Client: How does a small helical binder grip a surface that mixes charged side chains with greasy ones? My target is an RNA-binding S4 domain-containing protein from Alphaproteobacteria.

Target sequence: MTPNPAEDRAERLDKWLWQARFFKSRSIAAKAIQERRVRVNQAVVTKTHHKVRRGDVLTFAQGANVRVIEVQDCATTRGPAVVARLLYTDLLADGPKPKERAAAGEAWAAV

Starting minibinder: MSEEEELELLQREARAFARFHRILTELAYEAADAGDDEGTRRITRIIDRAWDEFEARLIKFARRRA

Co-folded model of the target and the binder:
């Protein structure tokens, strides 16, 4: 089995959460991590530089809700919201559950 | 129970869990401020165990939907 390039890509947890638009800034994401509010693969992580990659499952409290997120990719920059949604799958999303980006024109509707 | 009903139940439980987590986190800070290291560790362990149990249910449900 050959390496998958997306599986080789890794990013800091604080930067990834900011790129995926779960937090408004890296500082806020870093604080949430340091306050033991973020779990990676069912274990609490407090190191803001912890590397995440495709297949990792992130669980965290966000406001009044709990998010369960599977990482799909890492970005080099913070893009618009429609691109940010391509970085992950929200495993508890409300509403219709699209299968694997069911249509190319549906990137904005991945909820 | 239908999948939709189970999701709604889990989302309600997630909101309750987030509140529980906030309360216990505040108690852990109070214990730490008081210098009660053992109490801080005990509260943290309770939070971690509750997460382990609830997260397992959430992931199991999510995998069934996939």
């Amino acid at each position: 089995m050959t390496p998958n390039p997306a599986e080789d890509r890794a990013e800091r947890l604080d930067k990834w959460l900011w790129q995926a638009r779960f937090f408004k800034s890296r500082s806020i994401a870093a604080k949430a991590i340091q306050e033991r509010r973020v779990r990676v693969n069912q274990a609490v992580v407090t190191k803001t530089h912890h590397k995440v990659r495709r297949g990792d499952v992130l669980t965290f409290a966000q406001g009044a809700n709990v998010r369960v997120i599977e990482v799909q990719d890492c970005a080099t920059t913070r893009g618009p919201a429609v691109v940010a949604r391509l970085l992950y799958t929200d495993l508890l999303a409300d509403g219709p559950k699209p299968k694997e980006r069911a249509a190319a024109g549906e990137a904005w509707a991945a909820v | 129970m239908s999948e939709e009903e189970e999701l709604e139940l889990l989302q309600r439980e997630a909101r309750a869990f987030a509140r529980f987590h906030r309360i216990l986190t505040e108690l852990a800070y109070e214990a730490a401020d008081a210098g009660d290291d053992e109490g801080t560790r005990r509260i943290t362990r309770i939070i971690d165990r509750a997460w382990d149990e609830f997260e397992a249910r959430l992931i199991k449900f999510a995998r069934r939907r996939a």

Consultant: It has to cover the greasy parts while giving the charges partners or access to water. Here the target's Arg36, Arg37 and Arg39 lie near strands carrying Val66 and Val68 and a loop bearing Leu91 and Leu92. The binder meets them with two helices. All structures are predicted, and every verdict on binding is computed from them, not measured.

Client: The starting design is the current lead. What does Phe17Tyr do in the binder's first helix, where the phenylalanine grazes target Val66?

Consultant: It gives a poorer predicted binder, with no reliable placement on the target. The added hydroxyl may be awkward in greasy surroundings, though so faint a contact explains little.

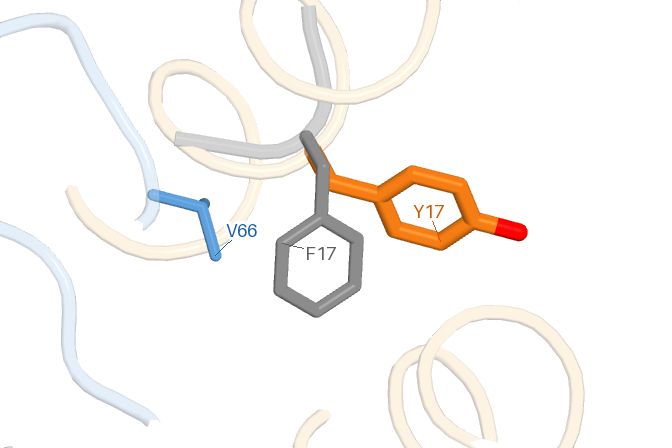
Phe17Tyr, overlaid on the earlier pose near Val66, with the old side chain gray, the new one orange and target residues blue. The close-ups each come from a single predicted structure, whose polar contacts are dashed; only those that persist from model to model count as bonds in the text.

Client: And Leu58Met, in the second helix? The leucine rests against the target's Val68 and Leu92.

Consultant: That is an equally good predicted binder, more or less, and the current lead stays. Methionine reaches the same partners, so either nonpolar side chain seems able to cover this patch.

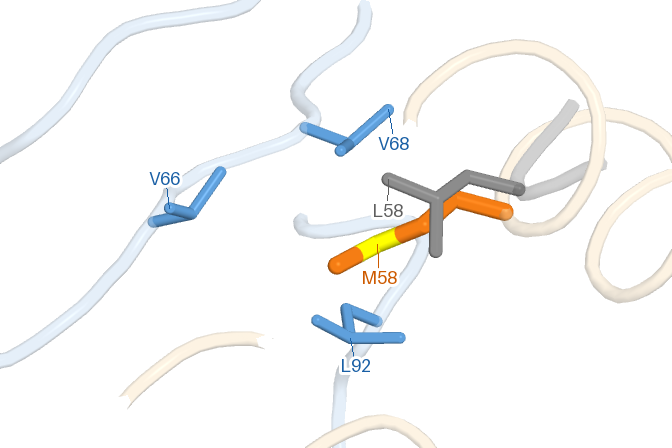
Leu58Met with the target's Val66, Val68 and Leu92.

Client: Glu55, on the same helix, forms a salt bridge with target Arg39, hydrogen-bonds to Thr59 and lies against Gln42. What about Glu55Lys?

Consultant: The variant is a poorer predicted binder, and its docking is uncertain. Losing the carboxylate presumably breaks the salt bridge, and lysine would bring a like charge up to the arginine.

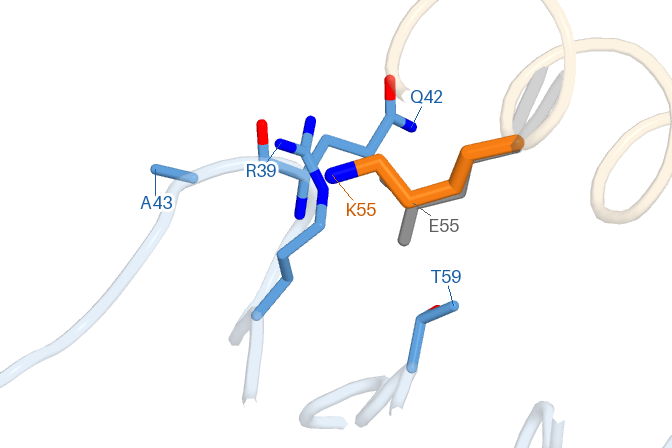
Glu55Lys, overlaid on the earlier pose, with target Arg39, Gln42 and Thr59.

Client: Asp48, earlier in that helix, pairs with target Arg36. How does Asp48Gln fare?

Consultant: It makes a poorer predicted binder that lacks a dependable pose. Glutamine can hydrogen-bond but is longer and neutral, which suggests that Arg36 prefers a charged partner.

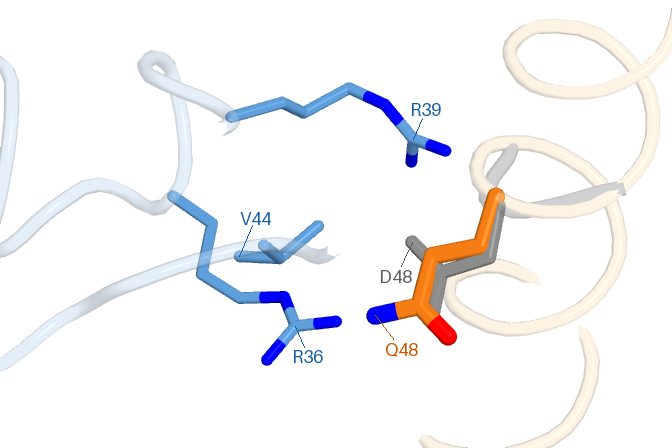
Asp48Gln, overlaid on the earlier pose, with target Arg36, Arg39 and Val44.

Client: Near the end of the second helix, Ala62 sits against target Leu91. What happens with Ala62Arg?

Consultant: A poorer predicted binder results, with no well-defined complex. A long, charged side chain probably fits badly where a methyl group meets a leucine.

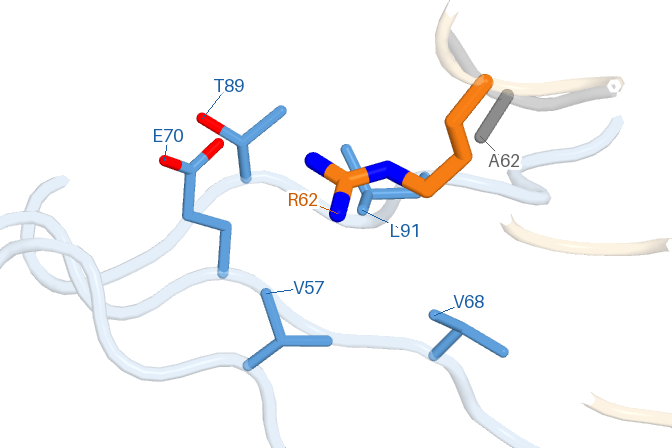
Ala62Arg, overlaid on the earlier pose, with target Val68, Glu70 and Leu91.

Client: And Ile59Glu? The binder's isoleucine leans on target Gln42.

Consultant: This is a poorer predicted binder, and its position is unresolved. Glutamine has a polar tip, but its stem is hydrocarbon, and isoleucine may supply nonpolar cover that glutamate cannot. None of the edits so far is kept.

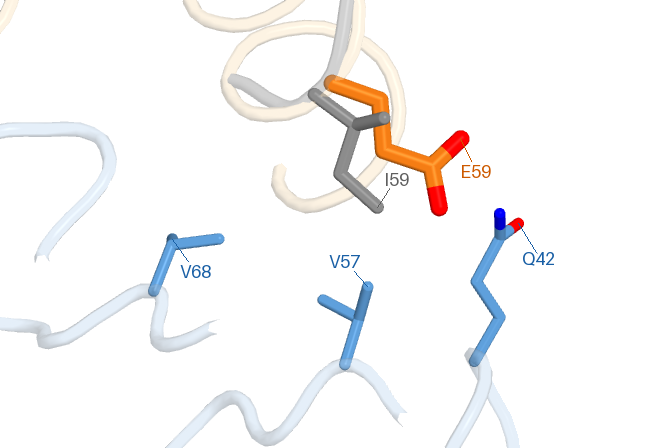
Ile59Glu, overlaid on the earlier pose, with target Gln42, Val57 and Val68.

Client: Back in the first helix, Arg22 just brushes target Gly63. What does Arg22Glu bring?

Consultant: It is a better predicted binder and becomes the current lead. Glu22 makes only glancing contact with target Arg37, with no salt bridge. The likely benefit is longer-range: a negative charge replaces a positive one near an arginine-rich surface.

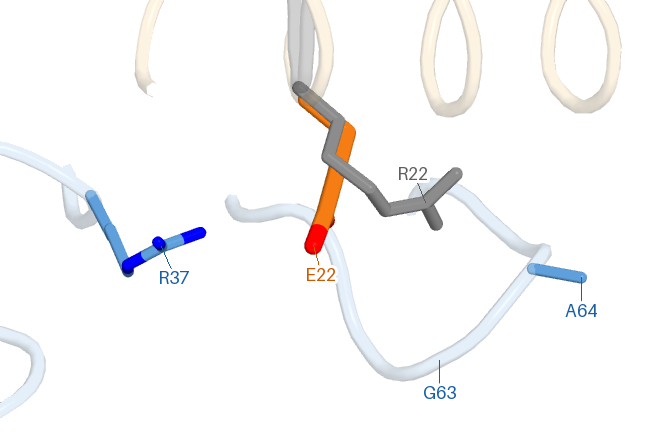
Arg22Glu with the target's Arg37, Gly63 and Ala64.

Client: With Glu22 in place, what does Glu55Lys do? Glu55 still engages the target's Arg39, Gln42 and Thr59.

Consultant: Against the current lead, it is a far poorer predicted binder, with no trustworthy pose. The acid gained on the first helix apparently cannot stand in for one that meets Arg39 directly.

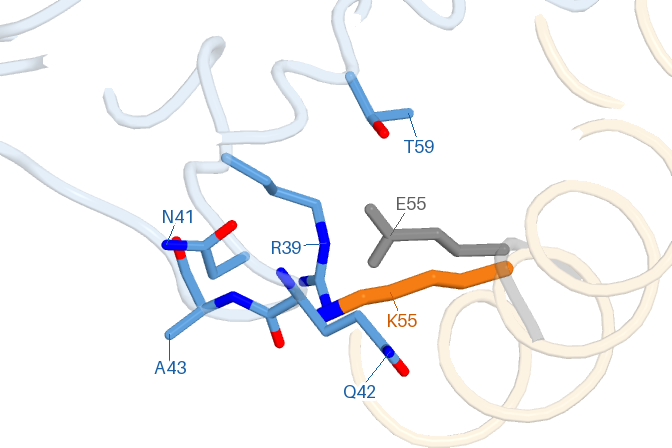
Glu55Lys in the Glu22 design, overlaid on the earlier pose, with target Arg39, Gln42 and Thr59.

Client: What if Glu55Tyr puts an aromatic ring among those same partners?

Consultant: That yields a much poorer predicted binder, whose placement is doubtful. Tyrosine can stack against arginine and offers a hydroxyl, but neither seems to replace the carboxylate. The trouble therefore appears to go beyond lysine's positive charge.

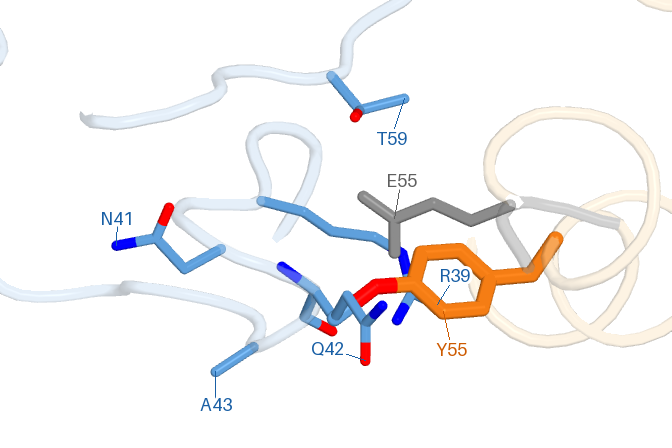
Glu55Tyr with the target's Arg39, Gln42 and Thr59.

Client: How about Ile59Ser, again where the isoleucine meets target Gln42?

Consultant: Serine makes it a far poorer predicted binder, without a credible docked structure. Since both a charged replacement and a small polar one do badly, the common cause is plausibly the loss of nonpolar bulk.

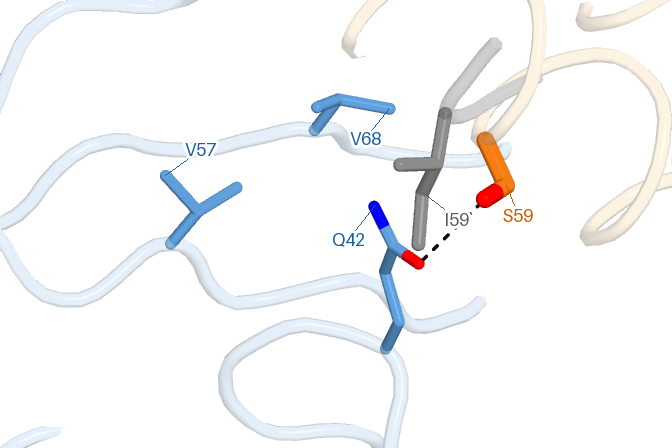
Ile59Ser with the target's Gln42, Val57 and Val68.

Client: And Glu55Thr, which shortens the side chain that bonds to the target's Arg39 and Thr59?

Consultant: It too is a much poorer predicted binder, and no convincing pose emerges. Threonine is uncharged and probably too short to span those partners. The current lead keeps Glu55.

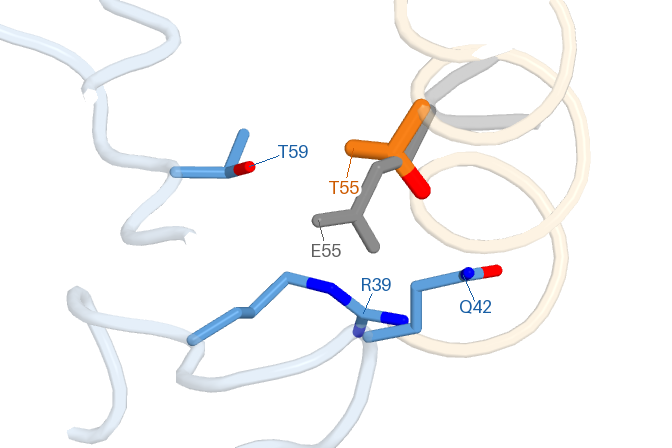
Glu55Thr, overlaid on the earlier pose, with target Arg39, Gln42 and Thr59.

Client: Leu7, near the start of the first helix, contacts target Leu92. What comes of Leu7Phe?

Consultant: It is neither a better nor a poorer predicted binder to any clear degree, and is not carried forward. Phenylalanine also rests on Leu92, so this spot seems to accommodate a ring without rewarding it.

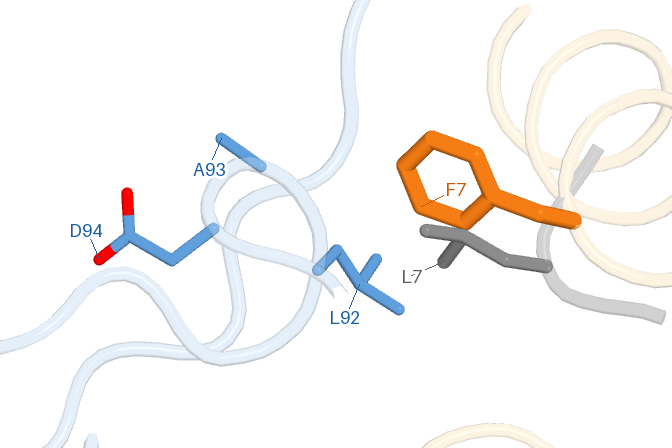
Leu7Phe with the target's Leu92, Ala93 and Asp94.

Client: One turn along, Gln11 hydrogen-bonds to the backbone of target Leu92. What about Gln11Lys?

Consultant: This round gives a better predicted binder, and the current lead now carries Arg22Glu/Gln11Lys. Lys11 gives up that bond and only skims target Asp94. Further along, binder His21 gains a hydrogen bond to the backbone of target Arg36 and contact with Arg37, while binder Thr25 meets target Glu35. Attraction to Asp94 may help, but the gain could also come from the helix seating differently.

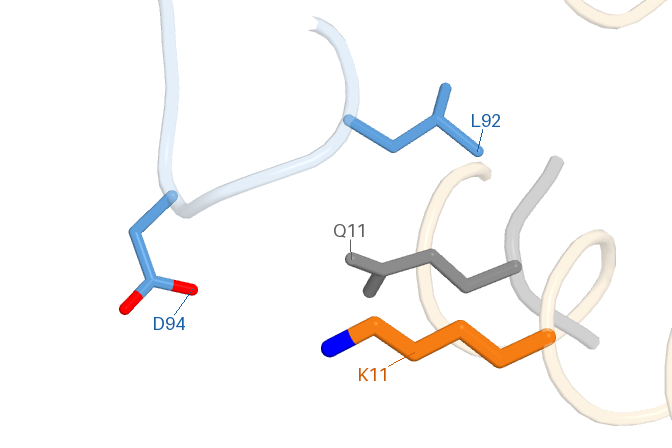
Gln11Lys with the target's Leu92 and Asp94.

Client: Glu22 lightly touches target Arg37. How does Glu22Trp compare?

Consultant: It is a far poorer predicted binder, with no secure placement. Tryptophan removes the negative charge and adds considerable bulk. Taken with the original arginine, this suggests the acid matters despite its slight contact, although crowding may contribute.

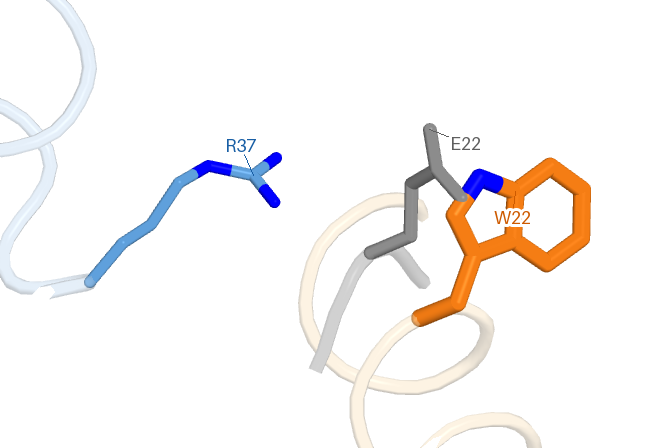
Glu22Trp beside the target's Arg37.

Client: At the tail of the second helix, Arg65 lies against target Pro96. What does Arg65Met do?

Consultant: The result is a much poorer predicted binder. Met65 merely grazes target Asp94. Far away, the binder's His21 and Trp51 lose their hydrogen bonds to the backbone of target Arg36, and its Thr25 leaves target Glu35. Arginine may steady the whole binder by holding this loop, though the contacts don't show how the effect travels.

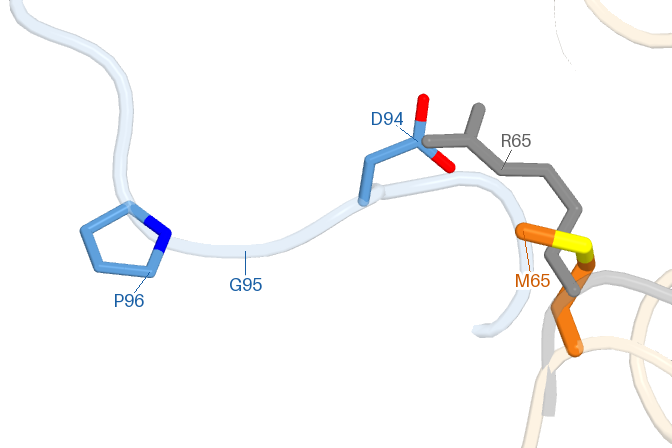
Arg65Met with the target's Asp94, Gly95 and Pro96.

Client: Ala14, in the first helix, nestles against target Val66. And Ala14Val?

Consultant: Valine there makes a far poorer predicted binder, and the complex becomes uncertain. Alanine probably already fills the available space, so a branched side chain would push the helix away.

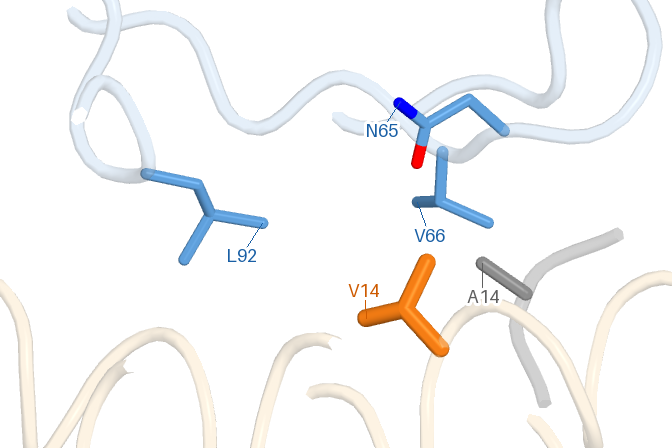
Ala14Val with the target's Asn65, Val66 and Leu92.

Client: Asp52, in the second helix, also forms a salt bridge with target Arg39. What follows from Asp52Tyr?

Consultant: A much poorer predicted binder. Tyr52 has only marginal contact with the target's Arg39 and Gln42. Binder Ile59 picks up target Val57, but the His21, Trp51 and Thr25 contacts lost with Arg65Met disappear here too. Swapping a short acid for a ring seems both to cost the salt bridge and to shift the binder.

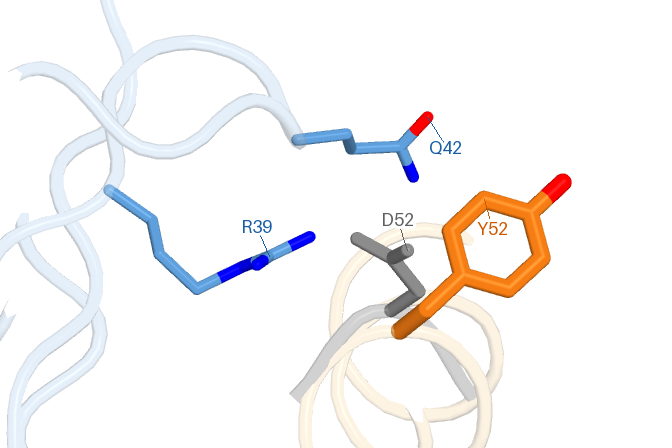
Asp52Tyr with target Arg39 and Gln42, the earlier binder overlaid on the new pose.

Client: What about Glu55Arg? In the current lead, the glutamate retains its contacts with the target's Arg39, Gln42 and Thr59.

Consultant: That is a far poorer predicted binder, again without a reliable pose. Arginine would face a like charge, but what all the replacements here share is the missing carboxylate, the likeliest cause.

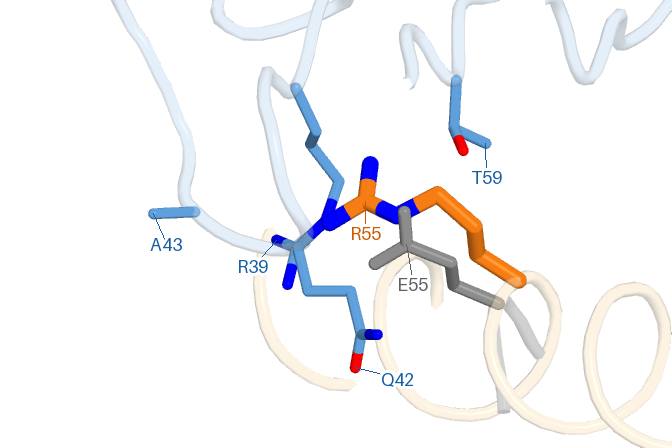
Glu55Arg, overlaid on the earlier pose, with target Arg39, Gln42 and Thr59.

Client: Ala18, in the first helix, contacts target Ala64. How does Ala18Val fare?

Consultant: It is a far better predicted binder and becomes the current lead. Val18 stays against target Ala64, which binder Arg15 now reaches too, and binder Leu58 adds contact with target Val66. The binder's His21 moves its hydrogen bond from the backbone of target Arg36 to that of Glu35. Valine plausibly fills spare room beside the small Ala64 and settles both helices, room that position 14 seems to lack.

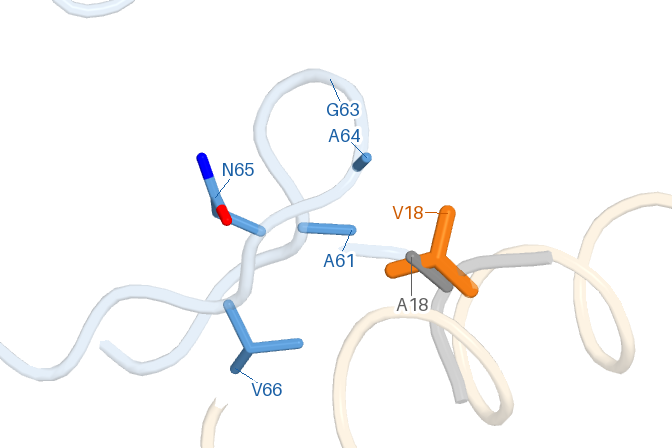
Ala18Val with the target's Ala61, Gly63, Ala64 and Val66.

Client: Which design is best overall?

Consultant: The one carrying Gln11Lys/Ala18Val/Arg22Glu. It is a far better predicted binder than the starting design, and its interface is modelled with confidence.

Final sequence: MSEEEELELLKREARAFVRFHEILTELAYEAADAGDDEGTRRITRIIDRAWDEFEARLIKFARRRA

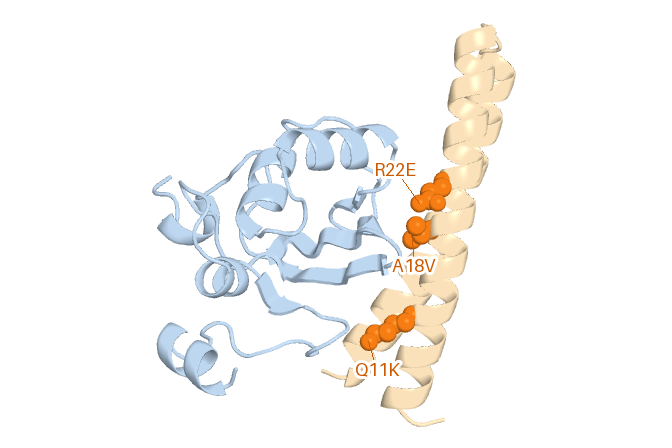
The final complex, with the target pale blue, the binder pale orange and the side chains that differ from the start as orange spheres.

Client: So what does this target want from a binder?

Consultant: The predictions favor acids facing its arginines: binder Asp48 for target Arg36, Asp52 and Glu55 for Arg39, and Glu22 near Arg37. Binder Trp51 spreads across the target's Arg37, Arg39, Thr59, Phe60 and Val66, and binder His21, Thr25 and Tyr29 meet target Glu35, although no edit tests those residues directly.

They also favor nonpolar side chains sized to the space: alanine at binder position 14 against target Val66, valine at 18 against Ala64, leucine or methionine at 58 over Val68, isoleucine at 59 on Gln42, and alanine at 62 against Leu91. Positive charge appears to suit the end facing the target's Leu92 to Pro96 loop, where the binder has Lys11 and Arg65.

They argue against neutral or basic replacements for those acids, polar residues at binder position 59, tyrosine at 17, methionine at 65, and crowding at 14 or 62.